Design review of a minibinder against a CENP-V/GFA domain-containing protein

The target is a CENP-V/GFA domain-containing protein from Alphaproteobacteria.

Target sequence: MPIFHAKCPCGALSLEVDGDPLHNHSCTCTRCQRASGSALSHNVWFREGDVRIVSGDYSTWFPQGESTPEVMKAFCRICGGGGFSKSGDYFPGSVVIAGGTFADPAFPAPDHVHWWNNRPHWIGLAEAIERHGEG

Starting binder sequence: GAKQFPKAAKEFEEKAKKMSPEEIEKFSKEIIEKQYEEMKEEEIEEGYSLEEKQLYHGHFLAFKPHVQFIAKELIKAKQ

Here is the predicted structure of the unmutated complex.
Amino acid sequence: MPIFHAKCPCGALSLEVDGDPLHNHSCTCTRCQRASGSALSHNVWFREGDVRIVSGDYSTWFPQGESTPEVMKAFCRICGGGGFSKSGDYFPGSVVIAGGTFADPAFPAPDHVHWWNNRPHWIGLAEAIERHGEG
Amino acid sequence: GAKQFPKAAKEFEEKAKKMSPEEIEKFSKEIIEKQYEEMKEEEIEEGYSLEEKQLYHGHFLAFKPHVQFIAKELIKAKQ
Repeated sequence: MPIFHAKCPCGALSLEVDGDPLHNHSCTCTRCQRASGSALSHNVWFREGDVRIVSGDYSTWFPQGESTPEVMKAFCRICGGGGFSKSGDYFPGSVVIAGGTFADPAFPAPDHVHWWNNRPHWIGLAEAIERHGEG
Repeated sequence: GAKQFPKAAKEFEEKAKKMSPEEIEKFSKEIIEKQYEEMKEEEIEEGYSLEEKQLYHGHFLAFKPHVQFIAKELIKAKQ
């Protein structure tokens, strides 16, 4: 059985995943571009019980504010890299990990990309990845 | 709006606990489709901007996999 390893750039925040992704997708909407600082986000979903924090403390951010903590975003306390997301309201029992943190050329590809029409004009993806223009 | 999604997921879980595995599979697909259609209808009726559609749709993209996760866990528990 494959075990996946995700790390922040400095190595201090390290995750180990023992299980297959529940879902694996990317998004090119402008919100995801801002959030990732990249042309696309890569969102890989896992069962929370399959994910273990091997090392490191993380800082948290609640995009909706602390009084309405719909989604929690976690990133390395030292280098700012990361990360993963949890939500007790929207997806309890699951953890979403940024696919780039696996840094593995053989890591499974996303099945589809959302909001493809909002992509930077210069990017393309493998033919097999299903494109959703809006949505 | 998007706050409908946690409510719909809780409703799904409560009802699905009393269902067979086949019924759970069917119901999960029905509730996902229903919530998608309601979202699209609201976007049209309210005249949402592109940014508003992206935000609303982003929450749906969390809702769908979550309902699928609940369904899988309930089916596993009945086997």

All structures and binding outcomes here are computed predictions, not experimental measurements.

Round 1 mutates binder Lys53 to Asn in helix 3, where the lysine only grazes target Trp115. The variant is predicted to bind more weakly and is dropped. It has no reliable pose, so contacts cannot explain the result, though asparagine's poorer helix propensity may contribute.

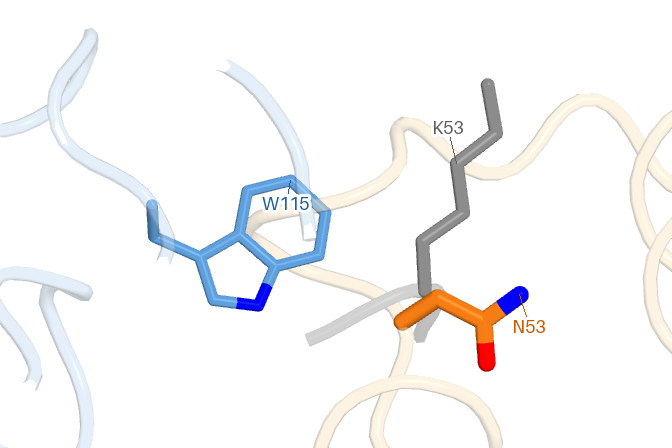
Lys53 to Asn, overlaid on the earlier pose beside target Trp115, with the old side chain gray, the new one orange and target residues blue. Throughout, dashed lines are the polar contacts of just the one model drawn; the description keeps to bonds found in a majority of the models.

Round 2 changes Gly58 to Phe, at a helix 3 position without a consistent target contact. Predicted affinity decreases, and glycine stays. The ring reaches target Trp45 and Val71, but binder His59, Pro65 and Glu73 each lose a contact, suggesting that its bulk shifts the helix.

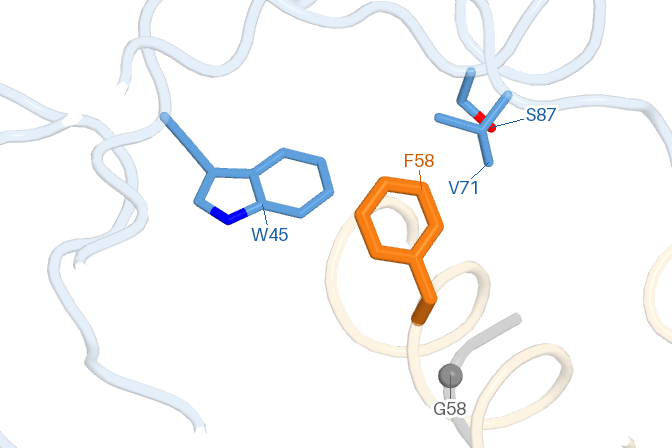
Gly58 to Phe, with target Trp45, Val71 and Ser87.

Round 3 mutates His66 to Asn in helix 3, where the histidine rests against target Phe91 and Pro92. The mutation is predicted to be beneficial, giving the best design so far. Asparagine keeps the Phe91 contact and hydrogen-bonds to the backbone of target Tyr90, so a compact polar group may fit this loop better. Elsewhere, binder Glu51 gains a salt bridge to target Arg31, while binder Glu73 loses one to target Arg47.

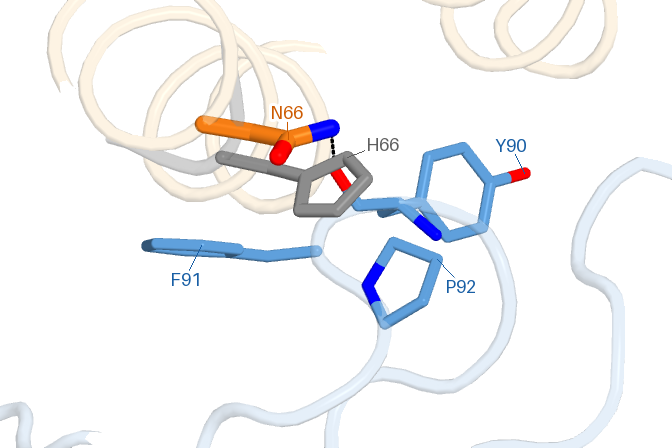
His66 to Asn, with target Tyr90, Phe91 and Pro92.

Round 4, building on the Asn66 design, changes Lys3 to Ile in helix 1. The lysine brushes target Ser67, Thr68 and Tyr90. This is predicted to be neutral and is not kept. Isoleucine settles against Thr68 and the binder's Glu51 salt bridge disappears, changes that may be minor or may cancel.

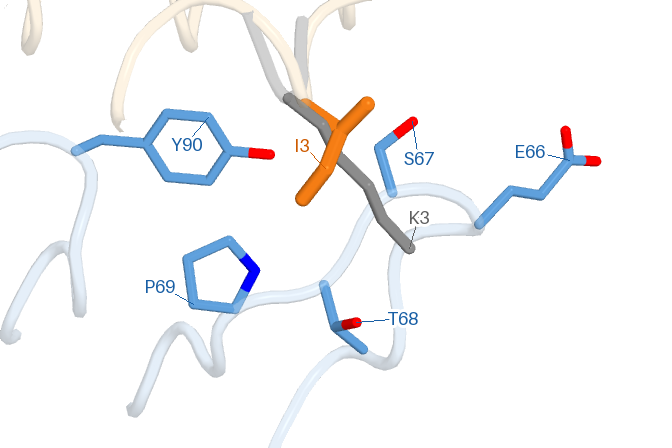
Lys3 to Ile, with target Ser67, Thr68 and Tyr90.

Round 5 combines Phe5 to Tyr in helix 1 with Asn66 to Val. Both old residues contact target Tyr90, and the asparagine also meets Phe91. The pair is computed to be strongly unfavorable and is discarded. Binder Tyr5 lies against Phe91, while Val66 only skims Phe91 and Pro92. Losing the asparagine's hydrogen bond is a plausible cause, but either mutation could be responsible.

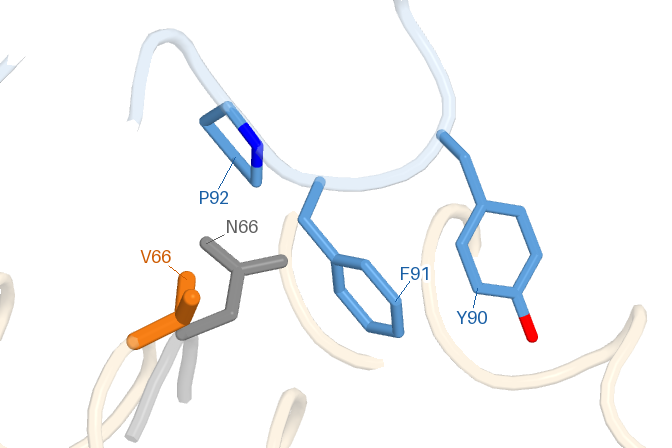
Asn66 to Val, with target Tyr90, Phe91 and Pro92.

Round 6 makes two helix 3 mutations, Gln54 to Phe and Phe69 to Tyr. The glutamine hydrogen-bonds to target Thr30 and Asn118 and touches Cys29, Arg31 and Trp115, while the phenylalanine covers target Leu22, Arg47 and Phe91. The variant is expected to be a much weaker binder, and neither change is kept. No dependable pose emerges. Phe54 cannot make the glutamine's hydrogen bonds, although the added hydroxyl at 69 may also matter.

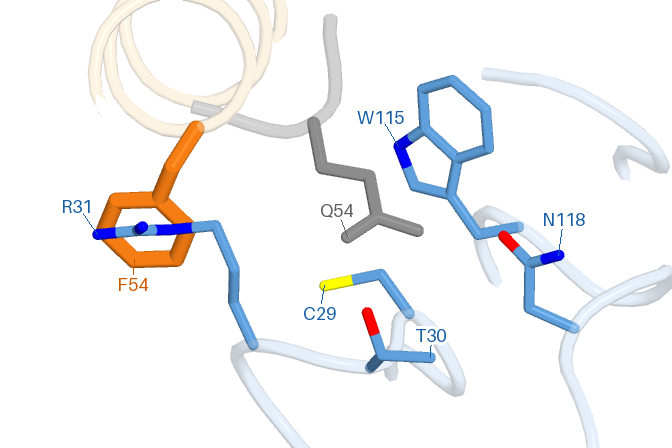
Gln54 to Phe, overlaid on the earlier pose with target Thr30, Arg31, Trp115 and Asn118.

Round 7 pairs Leu61 to Ser with Ala62 to Met, midway along helix 3. The leucine touches target His114, and the alanine sits against target Trp45 and Tyr90. Predicted affinity decreases sharply, so both original residues stay. Without a trustworthy pose, lost packing at 61 and crowding at 62 are both possible explanations.

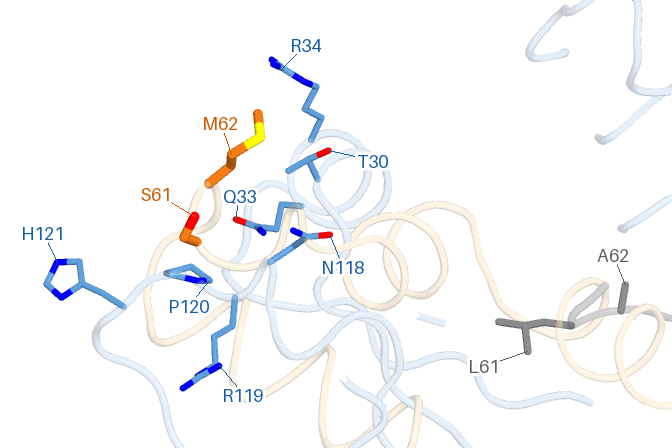
Leu61 to Ser and Ala62 to Met, overlaid on the earlier pose with target Thr30, Gln33, Arg34 and Asn118 through His121.

Round 8 tries Leu61 to Ser alone, again replacing the side chain that meets target His114. This variant is predicted to bind far more weakly and is set aside. Its pose is also uncertain, but serine alone suffices for a large predicted loss, probably by removing nonpolar surface and weakening the helix. The effect of Met62 remains unknown.

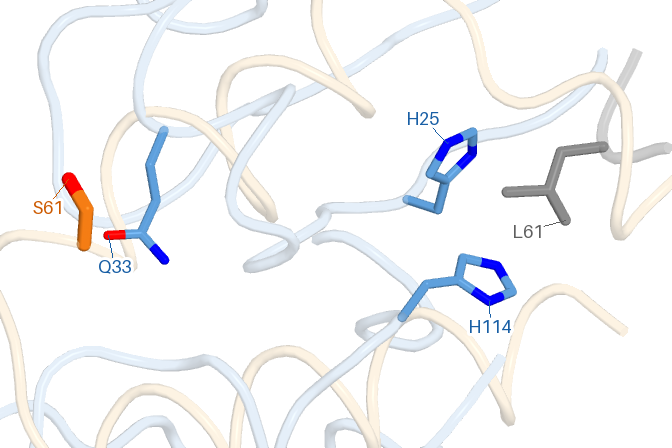
Leu61 to Ser, overlaid on the earlier pose with target His25, Gln33 and His114.

Round 9 changes Asn66 to Tyr, replacing the amide that bonds to the target's Tyr90 backbone and touches Phe91. The mutation is predicted to be highly deleterious, and asparagine stays. Like the original histidine, tyrosine contacts Phe91 and Pro92 without that hydrogen bond, and binder Phe5 loses its hold on Tyr90. Aromatic rings seem to suit this position less well than a small amide.

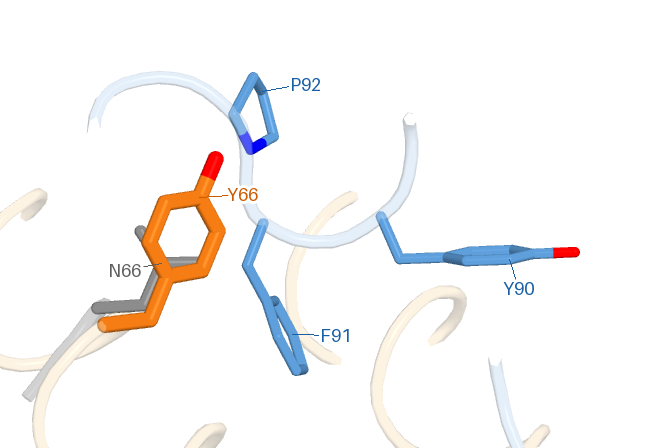
Asn66 to Tyr, with target Tyr90, Phe91 and Pro92.

Round 10 combines Pro6 to Val in helix 1 with His57 to Asp in helix 3. The proline touches target Asp89 and Tyr90, and the histidine touches target His114, Trp115 and Gly135. A weaker binder is expected, so the pair is dropped. Valine keeps the proline's partners, while aspartate gains a hydrogen bond to Trp115 but loses His114. A negative charge may be unwelcome near the target's acidic C-terminal end, though neither mutation is tested alone.

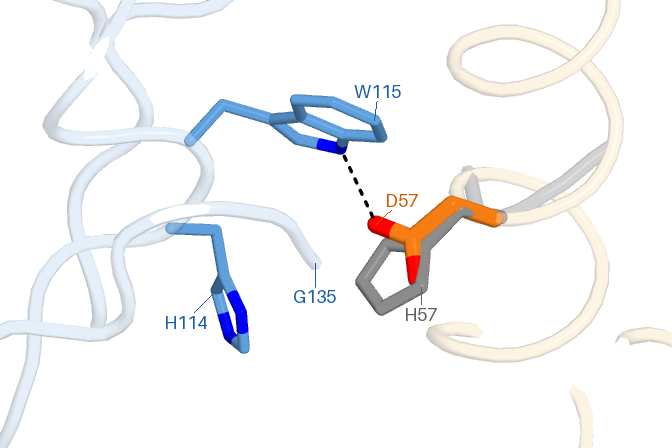
His57 to Asp, with target His114, Trp115 and Gly135.

Round 11 mutates Pro6 to Phe, beside target Asp89 and Tyr90, and Gln54 to Trp, where the glutamine bonds to target Thr30 and Asn118. Together they are computed to be very unfavorable and are rejected. The binder cannot be placed reliably. Either large ring could crowd its site, and tryptophan is unlikely to reproduce the glutamine's hydrogen bonds.

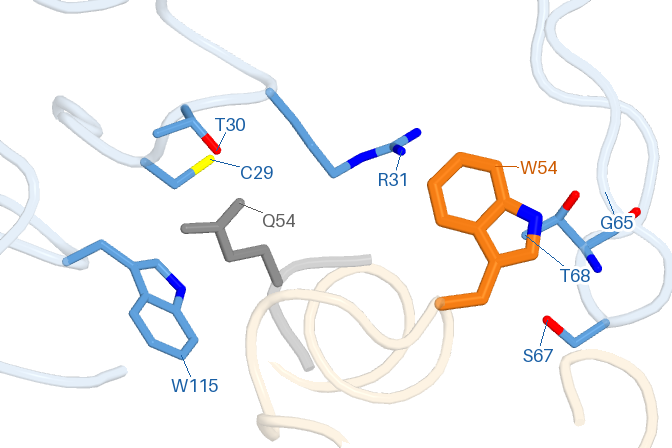
Gln54 to Trp, overlaid on the earlier pose with target Cys29, Thr30, Arg31 and Trp115.

Round 12 joins Lys3 to Arg with Ala62 to Thr. The lysine lightly touches target Ser67, Thr68 and Tyr90, and the alanine nestles against target Trp45 and Tyr90. Predicted affinity decreases greatly, and neither is retained. Arginine contacts Ser67, while threonine keeps Trp45 and trades Tyr90 for Phe91. A beta-branched residue may fit this helical site poorly, but the arginine cannot be ruled out.

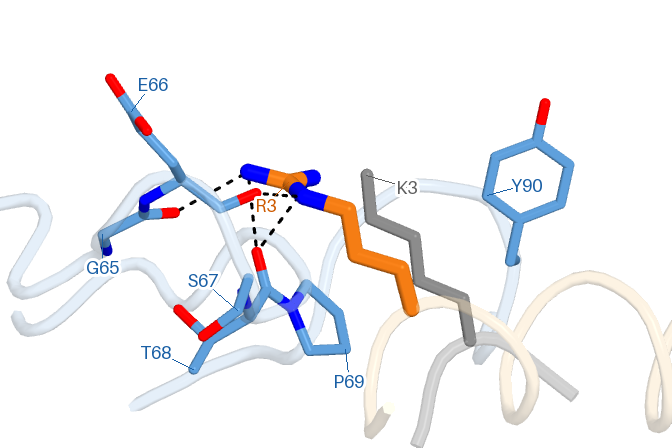
Lys3 to Arg, with target Ser67, Thr68 and Tyr90.

Round 13 changes Leu50 to Ala in helix 3, where the leucine leans on target Trp115. The variant is predicted to bind much more weakly, so leucine stays. There is no reliable pose to inspect, but alanine is probably too short to cover the indole ring.

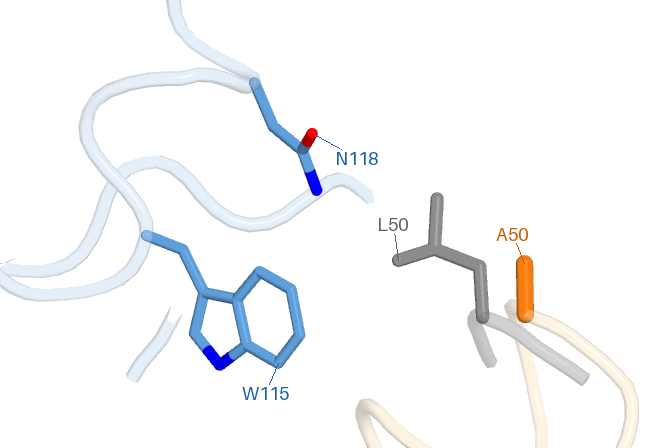
Leu50 to Ala, overlaid on the earlier pose with target Trp115 and Asn118.

Round 14 combines Gln54 to Glu with Pro65 to Leu, both in helix 3. The glutamine bonds to target Thr30 and Asn118, and the proline touches target His23 and Phe91. Predicted affinity increases greatly, and both mutations join Asn66 in the best design so far. Glutamate keeps those hydrogen bonds and adds others to the backbone of target Thr30 and Arg31. Leucine keeps the proline's partners, reaches target Trp45 and may also regularize the helix. Binder Lys40 gains a salt bridge to target Glu134. This round alone cannot divide the credit.

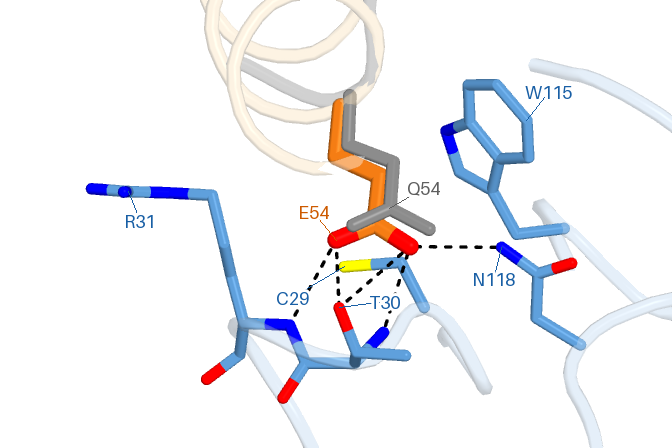
Gln54 to Glu, with target Cys29, Thr30, Arg31, Trp115 and Asn118.

Round 15 returns Glu54 to Gln while keeping Leu65, altering the group that bonds to target Thr30, Arg31 and Asn118. Predicted affinity is essentially unchanged, and glutamate stays. Glutamine still bonds to all three, although the Thr30 backbone bond and the binder's Lys40 salt bridge are lost. The charge therefore appears dispensable, which points to Leu65 as the main source of the previous gain.

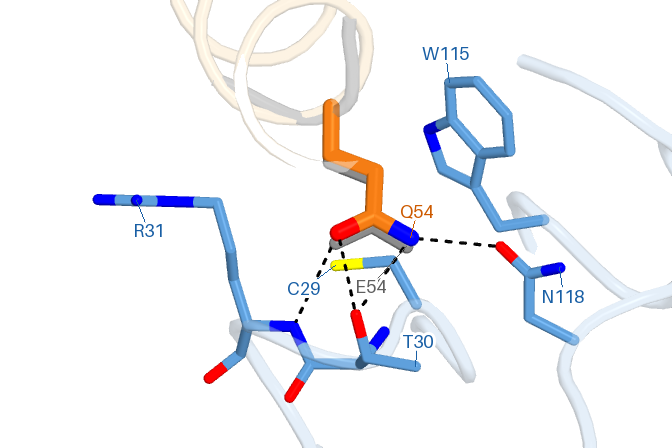
Glu54 to Gln, with target Cys29, Thr30, Arg31, Trp115 and Asn118.

Round 16 mutates His59 to Tyr in helix 3, where the histidine lies against target Tyr90. The change is predicted to be neutral and is not adopted. Tyrosine keeps that contact and hydrogen-bonds to target Gln64, a bond that may merely replace one with water.

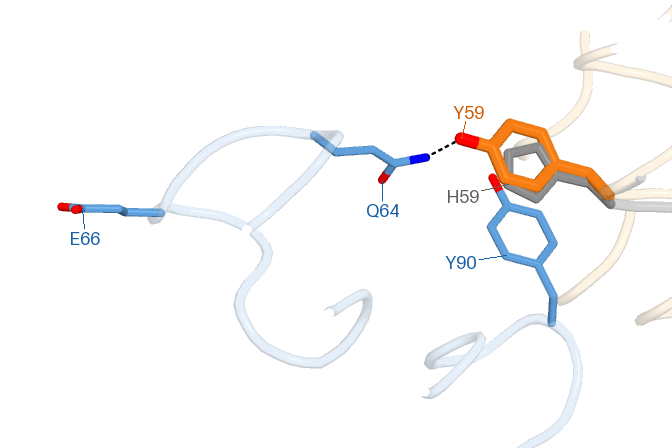
His59 to Tyr, with target Gln64, Glu66 and Tyr90.

The best design overall comes from round 14 and carries Gln54 to Glu, Pro65 to Leu and His66 to Asn. It is predicted to bind far more tightly than the starting design, with a confidently modelled interface.

Final binder sequence: GAKQFPKAAKEFEEKAKKMSPEEIEKFSKEIIEKQYEEMKEEEIEEGYSLEEKELYHGHFLAFKLNVQFIAKELIKAKQ

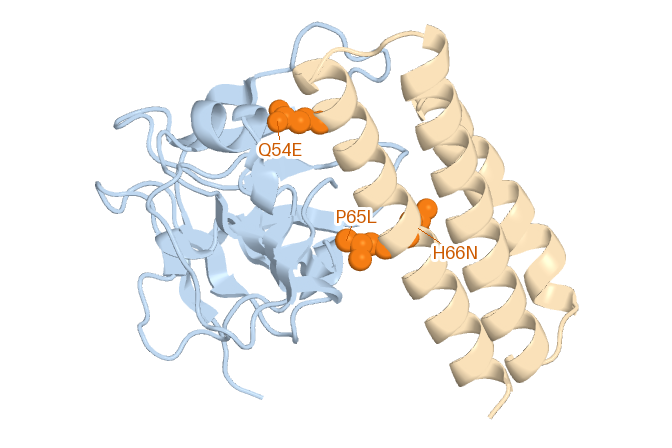
The final complex, with the target pale blue, the binder pale orange and the side chains that differ from the start as orange spheres.

The predictions favor an interface carried by binder helix 3, with Phe5 and Pro6 of helix 1 resting on target Tyr90. They favor leucine at binder positions 50, 61 and 65: the first near target Trp115 and Asn118, the second against His25 and His114, and the third among His23, Trp45 and Phe91. Binder position 54 suits glutamate or glutamine, either of which bonds to target Thr30 and Asn118. Position 66 does best with asparagine among the residues tried, although the final model shows only its packing against target Phe91.

The predictions argue against serine at 61, alanine at 50, asparagine at 53, proline at 65 and large rings at 58 or 66. Aromatics at 54, aspartate at 57 and residues larger than alanine at 62 are also suspect, but appear only in paired mutations. New contacts from isoleucine at 3 or tyrosine at 59 bring no predicted gain.